# Fitting a two-helix minibinder to a bacterial HIT domain-containing protein

How do you hold on to a surface made mostly of loops, where greasy side chains lie next to charged ones? Covering a nonpolar group releases water, but covering a charge is costly unless it finds a partner. That was the problem facing a 63-residue minibinder against a bacterial HIT domain-containing protein. Every structure and outcome here came from computation, and none from measurement.

The target: MGNERICAAGVELCLKPSKGEAMTTIFGKIIAGEMPAQKVFENERILAIKDLFPKAPVHLLIMPKKEIPNLQSVSKEDLPLISEIVEIAQNLADTFNVAEGYRLIVNNGAEAGQSVSHLHFHLIGGKTLGGMA

The starting binder: QDPFANLTPKQKRRFRKMMRIFIDWVRKMRKKKGGRLSKADIRKIRRSKKDMMDAFKEYLLSQ

A model of the two together, with the target as the first chain:
Amino acid sequence: MGNERICAAGVELCLKPSKGEAMTTIFGKIIAGEMPAQKVFENERILAIKDLFPKAPVHLLIMPKKEIPNLQSVSKEDLPLISEIVEIAQNLADTFNVAEGYRLIVNNGAEAGQSVSHLHFHLIGGKTLGGMA
Amino acid sequence: QDPFANLTPKQKRRFRKMMRIFIDWVRKMRKKKGGRLSKADIRKIRRSKKDMMDAFKEYLLSQ
């Protein structure tokens, strides 16, 4: 719980709310240049980075720079971002030599394994992958 | 005394890679700013280091 207080007349003890960084995800920090990442693709709308703790020889994270929490919150107006991510995933699969066998995964919600509330797709390949779930 | 004495070889390799990414980022920031970092830059570096250490701790707990 933050540092929020009621300001009283005559004596003002105002605690500023926590900086917006408490609401910013690790991906938001990377996009803002406030945290490092191994970037493998970037344009004005899309960022792709290597996963810091990969589950396969190739494990990339592809995300819109726009702060969209999850797949279910994608608006009709933002669907072109999803189309662009798929194209970038195909190109990255070629670049990383996994075009013959990869998974493109999006986890929506904590029960599905989404741990960061910033929409991102996993591109995983480079080995025989296990069962679907 | 070494908090990493009990890490597996794989976990040690991942920690070293993480720290190299962090160090390279700091070096690039210094170079971009002509070798001088502001107090704000130093705070950003400290926060980023903490966030990366926390991410590594979460990785260890997931093993």

At the outset, the binder's first helix laid Arg14, Met18, Ile21 and Trp25 across two target loops, Glu34 to Gln38 and Leu52 to Pro54. Its second helix added Lys44, Asp51, Met52, Phe56 and Tyr59. Each candidate carried mutations in the binder and was compared with the running best.

## Y59V

Y59V sharply weakened predicted binding. Tyr59, on the second helix, had rested against the target's Phe53, and with valine the binder had no reliable placement. A short, branched side chain probably could not replace the ring's reach and broad face.

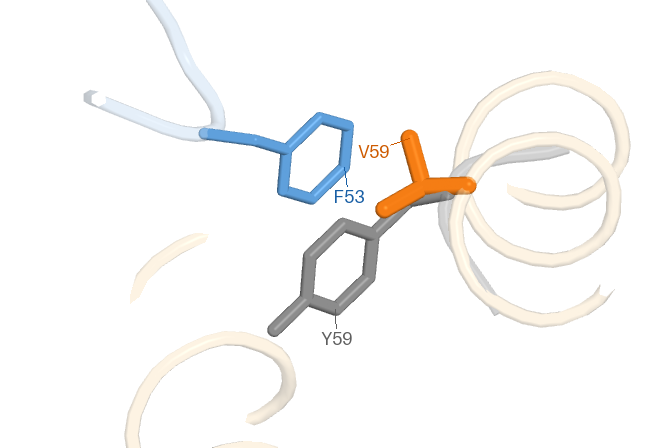
Y59V overlaid on the earlier pose near target Phe53, with the old side chain gray, the new one orange and target residues blue. Here and below, any dashes link polar atoms that lie close in one sampled model; some don't hold up in repeat predictions, and the text doesn't count them.

## K17M/D51P/A55S

The K17M/D51P/A55S variant, set against the running best, was predicted to be a much weaker binder, with no dependable pose. Lys17 and Ala55 had only grazed the target, whereas Asp51 had formed a salt bridge with target Lys29 and touched Met35. Proline removes that charge and disrupts helices, making it the likeliest, though unproven, culprit.

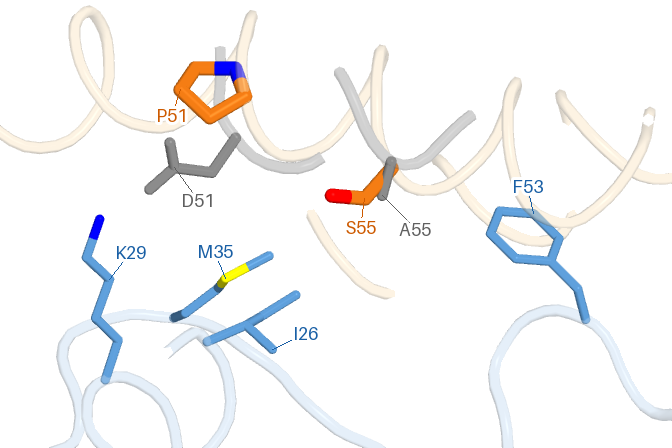
D51P and A55S overlaid on the earlier pose near target Ile26, Lys29, Met35 and Phe53.

## R47A/S48P/F56I

R47A/S48P/F56I appeared to impair modelled binding severely, and the complex became uncertain. Arg47 had made no lasting contact, Ser48 had brushed target residues 34 to 36, and Phe56 had leaned on target Phe53. Either a proline within the second helix or the lost aromatic ring could account for this.

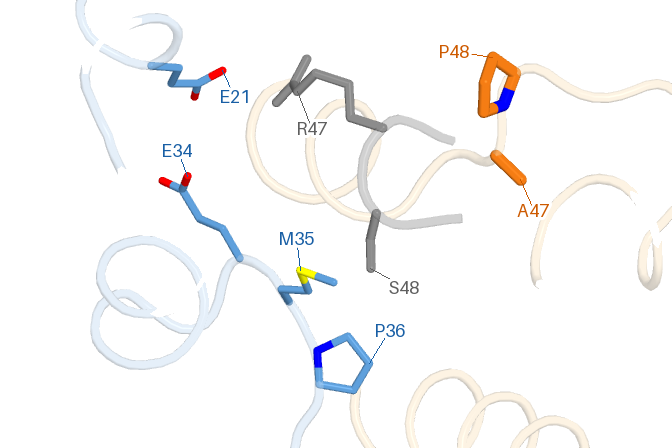
S48P and R47A overlaid on the earlier pose, with target Glu34, Met35 and Pro36.

## K17N

K17N improved predicted binding and became the running best. On the first helix, lysine and asparagine alike only skimmed the target's Gln38, so the contacts offered no explanation. The binder did shift, and the smaller, neutral side chain may have allowed a better seating.

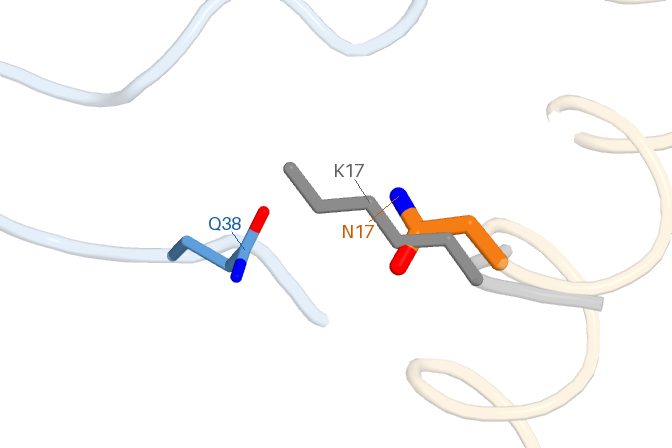
K17N beside the target's Gln38.

## W25L/M52Y

Against the running best, the W25L/M52Y variant was a far weaker binder in the prediction, and could not be placed with confidence. Trp25 had spanned target Glu34, Met35 and Pro36, while Met52 had met the latter two from the other helix. Leucine may have covered too little of this loop, or rigid tyrosine may have crowded it.

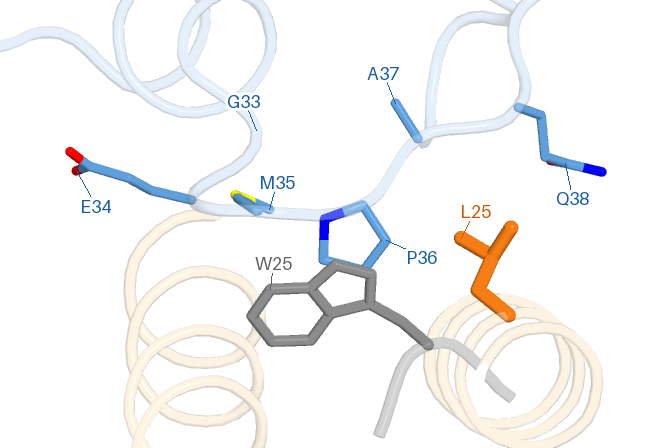
W25L beside the target loop from Gly33 to Gln38.

## R14H/F22H/I23R

R14H/F22H/I23R appeared to improve modelled binding, and all three mutations were carried forward. His14 kept arginine's packing on target Phe53 and Pro54 but lost the hydrogen bond to the Pro54 backbone. His22 settled against target Pro36, which phenylalanine had scarcely reached, and position 23 stayed out of contact.

Elsewhere, the binder's Met18 gained target Phe53, and its Met52 gained Leu52. Closer nonpolar packing plausibly explained the gain, though no single mutation could claim it.

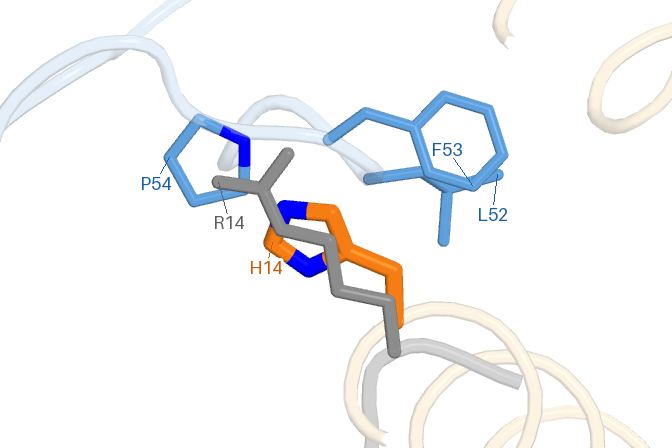
R14H beside target Leu52, Phe53 and Pro54.

## S48D/Y59D

S48D/Y59D greatly weakened predicted binding, leaving no trustworthy pose. Ser48 had by now been lying against target Met35, and Tyr59 against Phe53. Both mutations put a carboxylate where a nonpolar partner had been, and the cost of stripping away its water may have been too high.

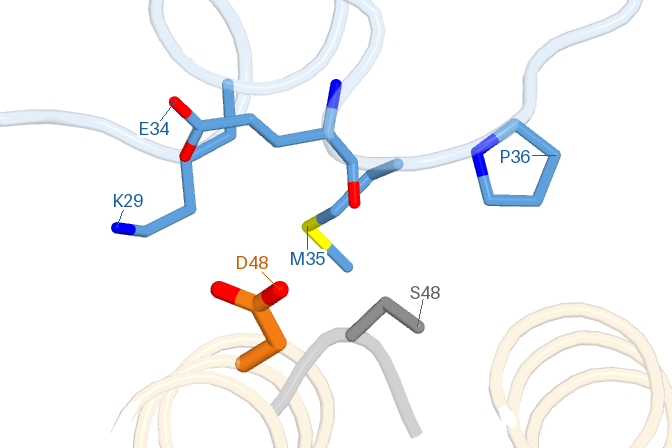
S48D near target Lys29, Glu34, Met35 and Pro36.

## H14F/K44Y

The H14F/K44Y variant was computed to be a weaker binder than the running best. The partners were unchanged: target Phe53 and Pro54 for position 14, and Glu34 for position 44. Tyrosine gave up a positive charge beside that glutamate, a possible cost, but phenylalanine's part could not be separated.

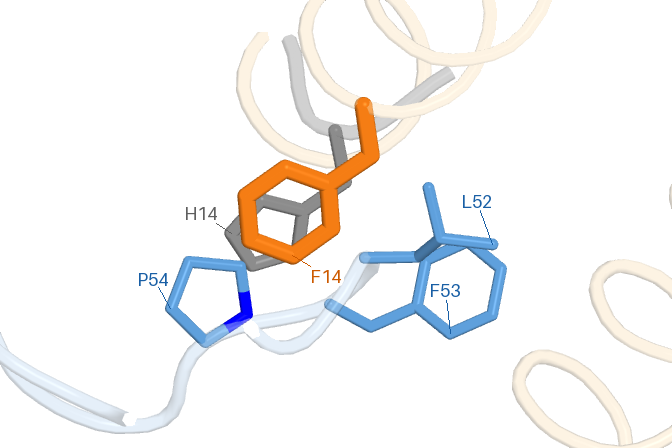
H14F beside target Leu52, Phe53 and Pro54.

## W25E

W25E appeared to impair modelled binding drastically, and no convincing complex formed. Here Trp25 changed alone. A broad ring covering target Glu34, Met35 and Pro36 became a smaller acid, which probably both lost the packing and repelled Glu34.

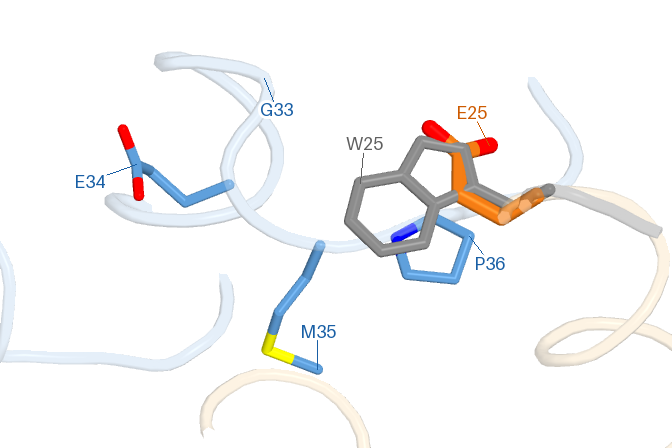
W25E overlaid on the earlier pose along target Gly33 to Pro36.

## D51T/A55W

D51T/A55W had essentially no effect on predicted binding and was not kept. Thr51 replaced the salt bridge to target Lys29 with a hydrogen bond and still touched Met35. Trp55 reached target Ile26, Leu52 and Phe53, far beyond alanine, while the binder's Met18 lost Phe53. The gains and losses may have cancelled.

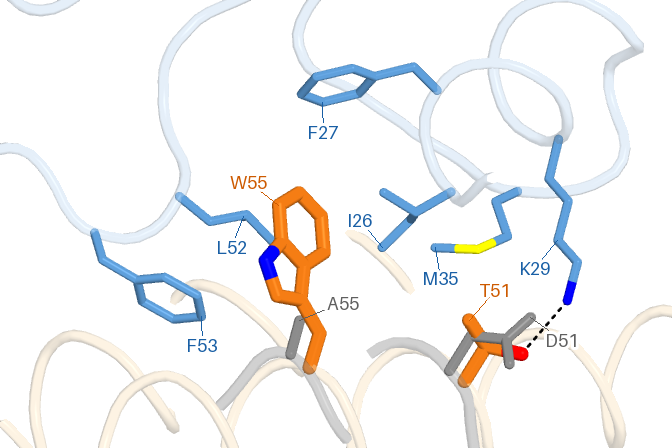
A55W and D51T among target Ile26, Lys29, Met35, Leu52 and Phe53.

## M52R/A55R/F56D

Set against the running best, the M52R/A55R/F56D variant was expected to bind far more weakly, and its position was unresolved. Met52 had contacted target Met35, Pro36 and Leu52, while Phe56 and, faintly, Ala55 had met Phe53. Three charges were probably too much for so oily a patch.

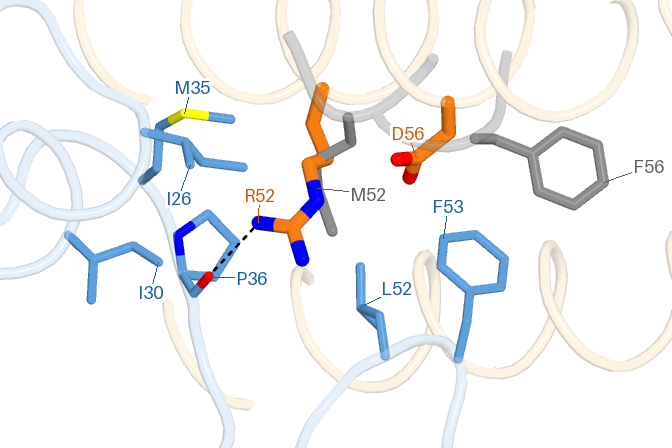
M52R and F56D near target Ile26, Met35, Pro36, Leu52 and Phe53.

## K49H

K49H appeared to leave modelled binding about the same, and lysine stayed. Neither side chain at this second-helix position made a steady contact with the target, which fitted the outcome.

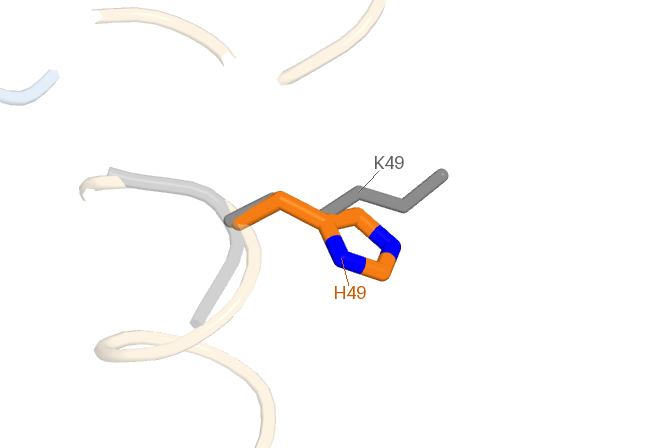
K49H, with no target residue near enough to be drawn.

## A55L

A55L had no appreciable effect on predicted binding and was not adopted. Alanine had just brushed the target's Phe53, whereas leucine packed against Ile26. The pairing made chemical sense, yet a new hydrophobic contact was not enough by itself.

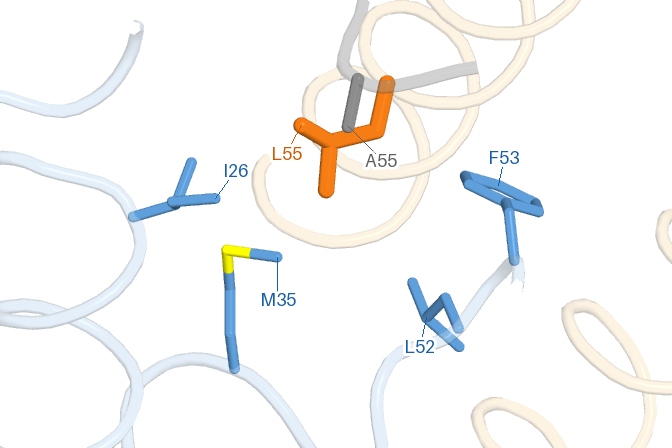
A55L among target Ile26, Met35, Leu52 and Phe53.

## K10L/A55L

The K10L/A55L variant was predicted to be a stronger binder than the running best, and replaced it. Leu55 now contacted both Ile26 and Phe53 of the target. On the first helix, Lys10 had grazed target Pro54, but Leu10 made no lasting contact.

Since A55L alone had been neutral, adding K10L made the difference, perhaps indirectly through the helix or its seating. K10L was never tried alone, so it may have needed Leu55.

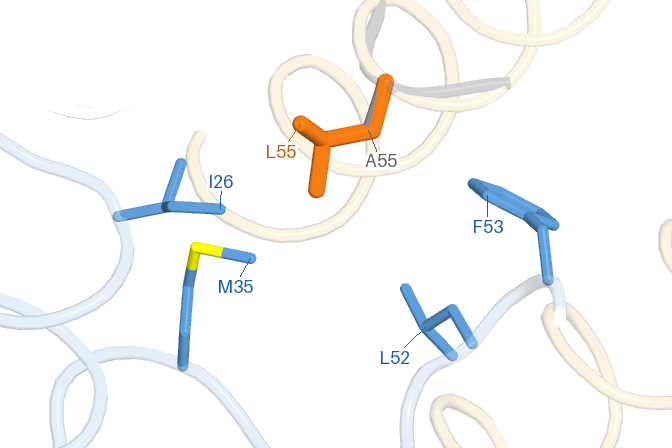
A55L near target Ile26, Met35, Leu52 and Phe53, with the old binder overlaid on the new pose.

## K44E/L55R

K44E/L55R appeared to impair modelled binding heavily. Position 44 left the target's Glu34 for Lys29, as charge reversal might suggest. Arg55 lost Ile26, kept Phe53, reached Val116 and formed a salt bridge with the target's own Asp51.

The binder shifted and picked up other contacts, but its His14, Met18 and Ile21 lost target Pro54, Leu52 and Gln38, respectively. The new salt bridge evidently did not make up for the changes.

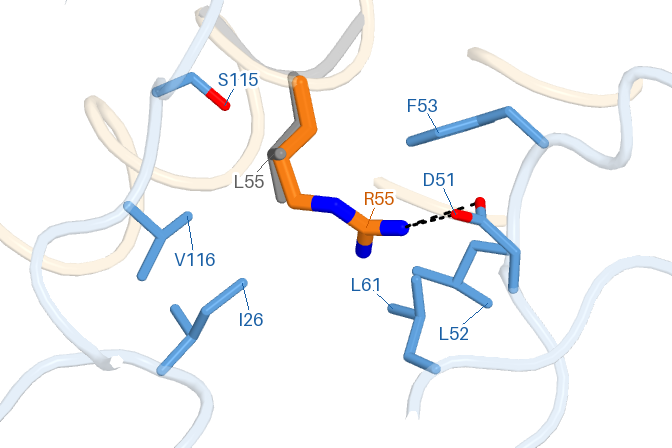
L55R near target Ile26, Asp51, Phe53 and Val116, with the old binder overlaid on the new pose.

## K44E/D54Q

K44E/D54Q also greatly weakened predicted binding. Glu44 again left target Glu34, this time forming a salt bridge with Lys29, while position 54, previously out of contact, grazed target Ser115. As the binder moved, it gained contacts around target Lys29, Ser115 and Val116, but His22 and Trp25 lost Pro36, and Ile21 lost Gln38.

Two displaced candidates now shared K44E. That suggested an acid here steered the binder off its seat, although the mutation was never isolated.

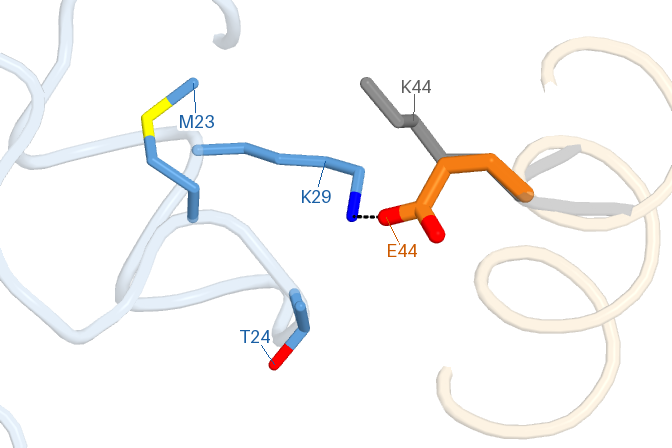
K44E near target Met23, Thr24 and Lys29, with the old binder overlaid on the new pose.

## F15L/E58S/L61E

The F15L/E58S/L61E variant, set against the running best, was a roughly equivalent binder in the prediction and was not retained. None of these positions, spread over both helices, held a steady target contact before or after, which probably explained the tolerance.

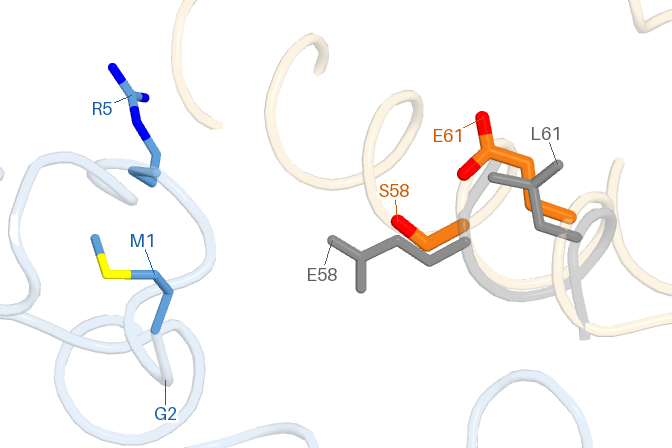
E58S and L61E with target Met1, Gly2 and Arg5.

## The resulting design

The best design overall came from the K10L/A55L candidate and carried K10L/R14H/K17N/F22H/I23R/A55L. It was predicted to bind far better than the start, with a confidently modelled interface.

Its sequence: QDPFANLTPLQKRHFRNMMRIHRDWVRKMRKKKGGRLSKADIRKIRRSKKDMMDLFKEYLLSQ

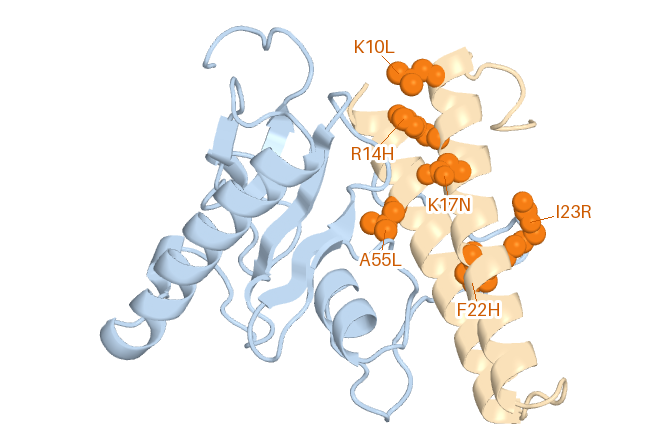
The final complex, with the target pale blue, the binder pale orange and side chains that differ from the start as orange spheres.

## What this target wants

The predictions favored broad, uncharged cover over two loops. On the target's Glu34 to Gln38 loop, that meant a large ring at binder position 25, supported by Ile21, His22, a small Ser48 and a flexible Met52. Around target Leu52, Phe53 and Pro54, it meant His14, Met18, Leu55 and aromatic rings at 56 and 59, with Leu55 also reaching Ile26. Single mutations backed Trp25 and Tyr59 most directly. Asn17 and, alongside Leu55, Leu10 were favored too, despite little or no contact.

At the polar edge, the predictions favored Lys44 beside target Glu34 and a partner for target Lys29 at binder position 51. Aspartate filled that role, though threonine was tolerated together with Trp55.

They disfavored shrinking the key aromatic side chains, and went against candidates with prolines in the second helix, charges facing the nonpolar patch or an acid at position 44. An added contact or salt bridge was no guarantee of a predicted gain, especially when the binder gave up part of its hold on the loops.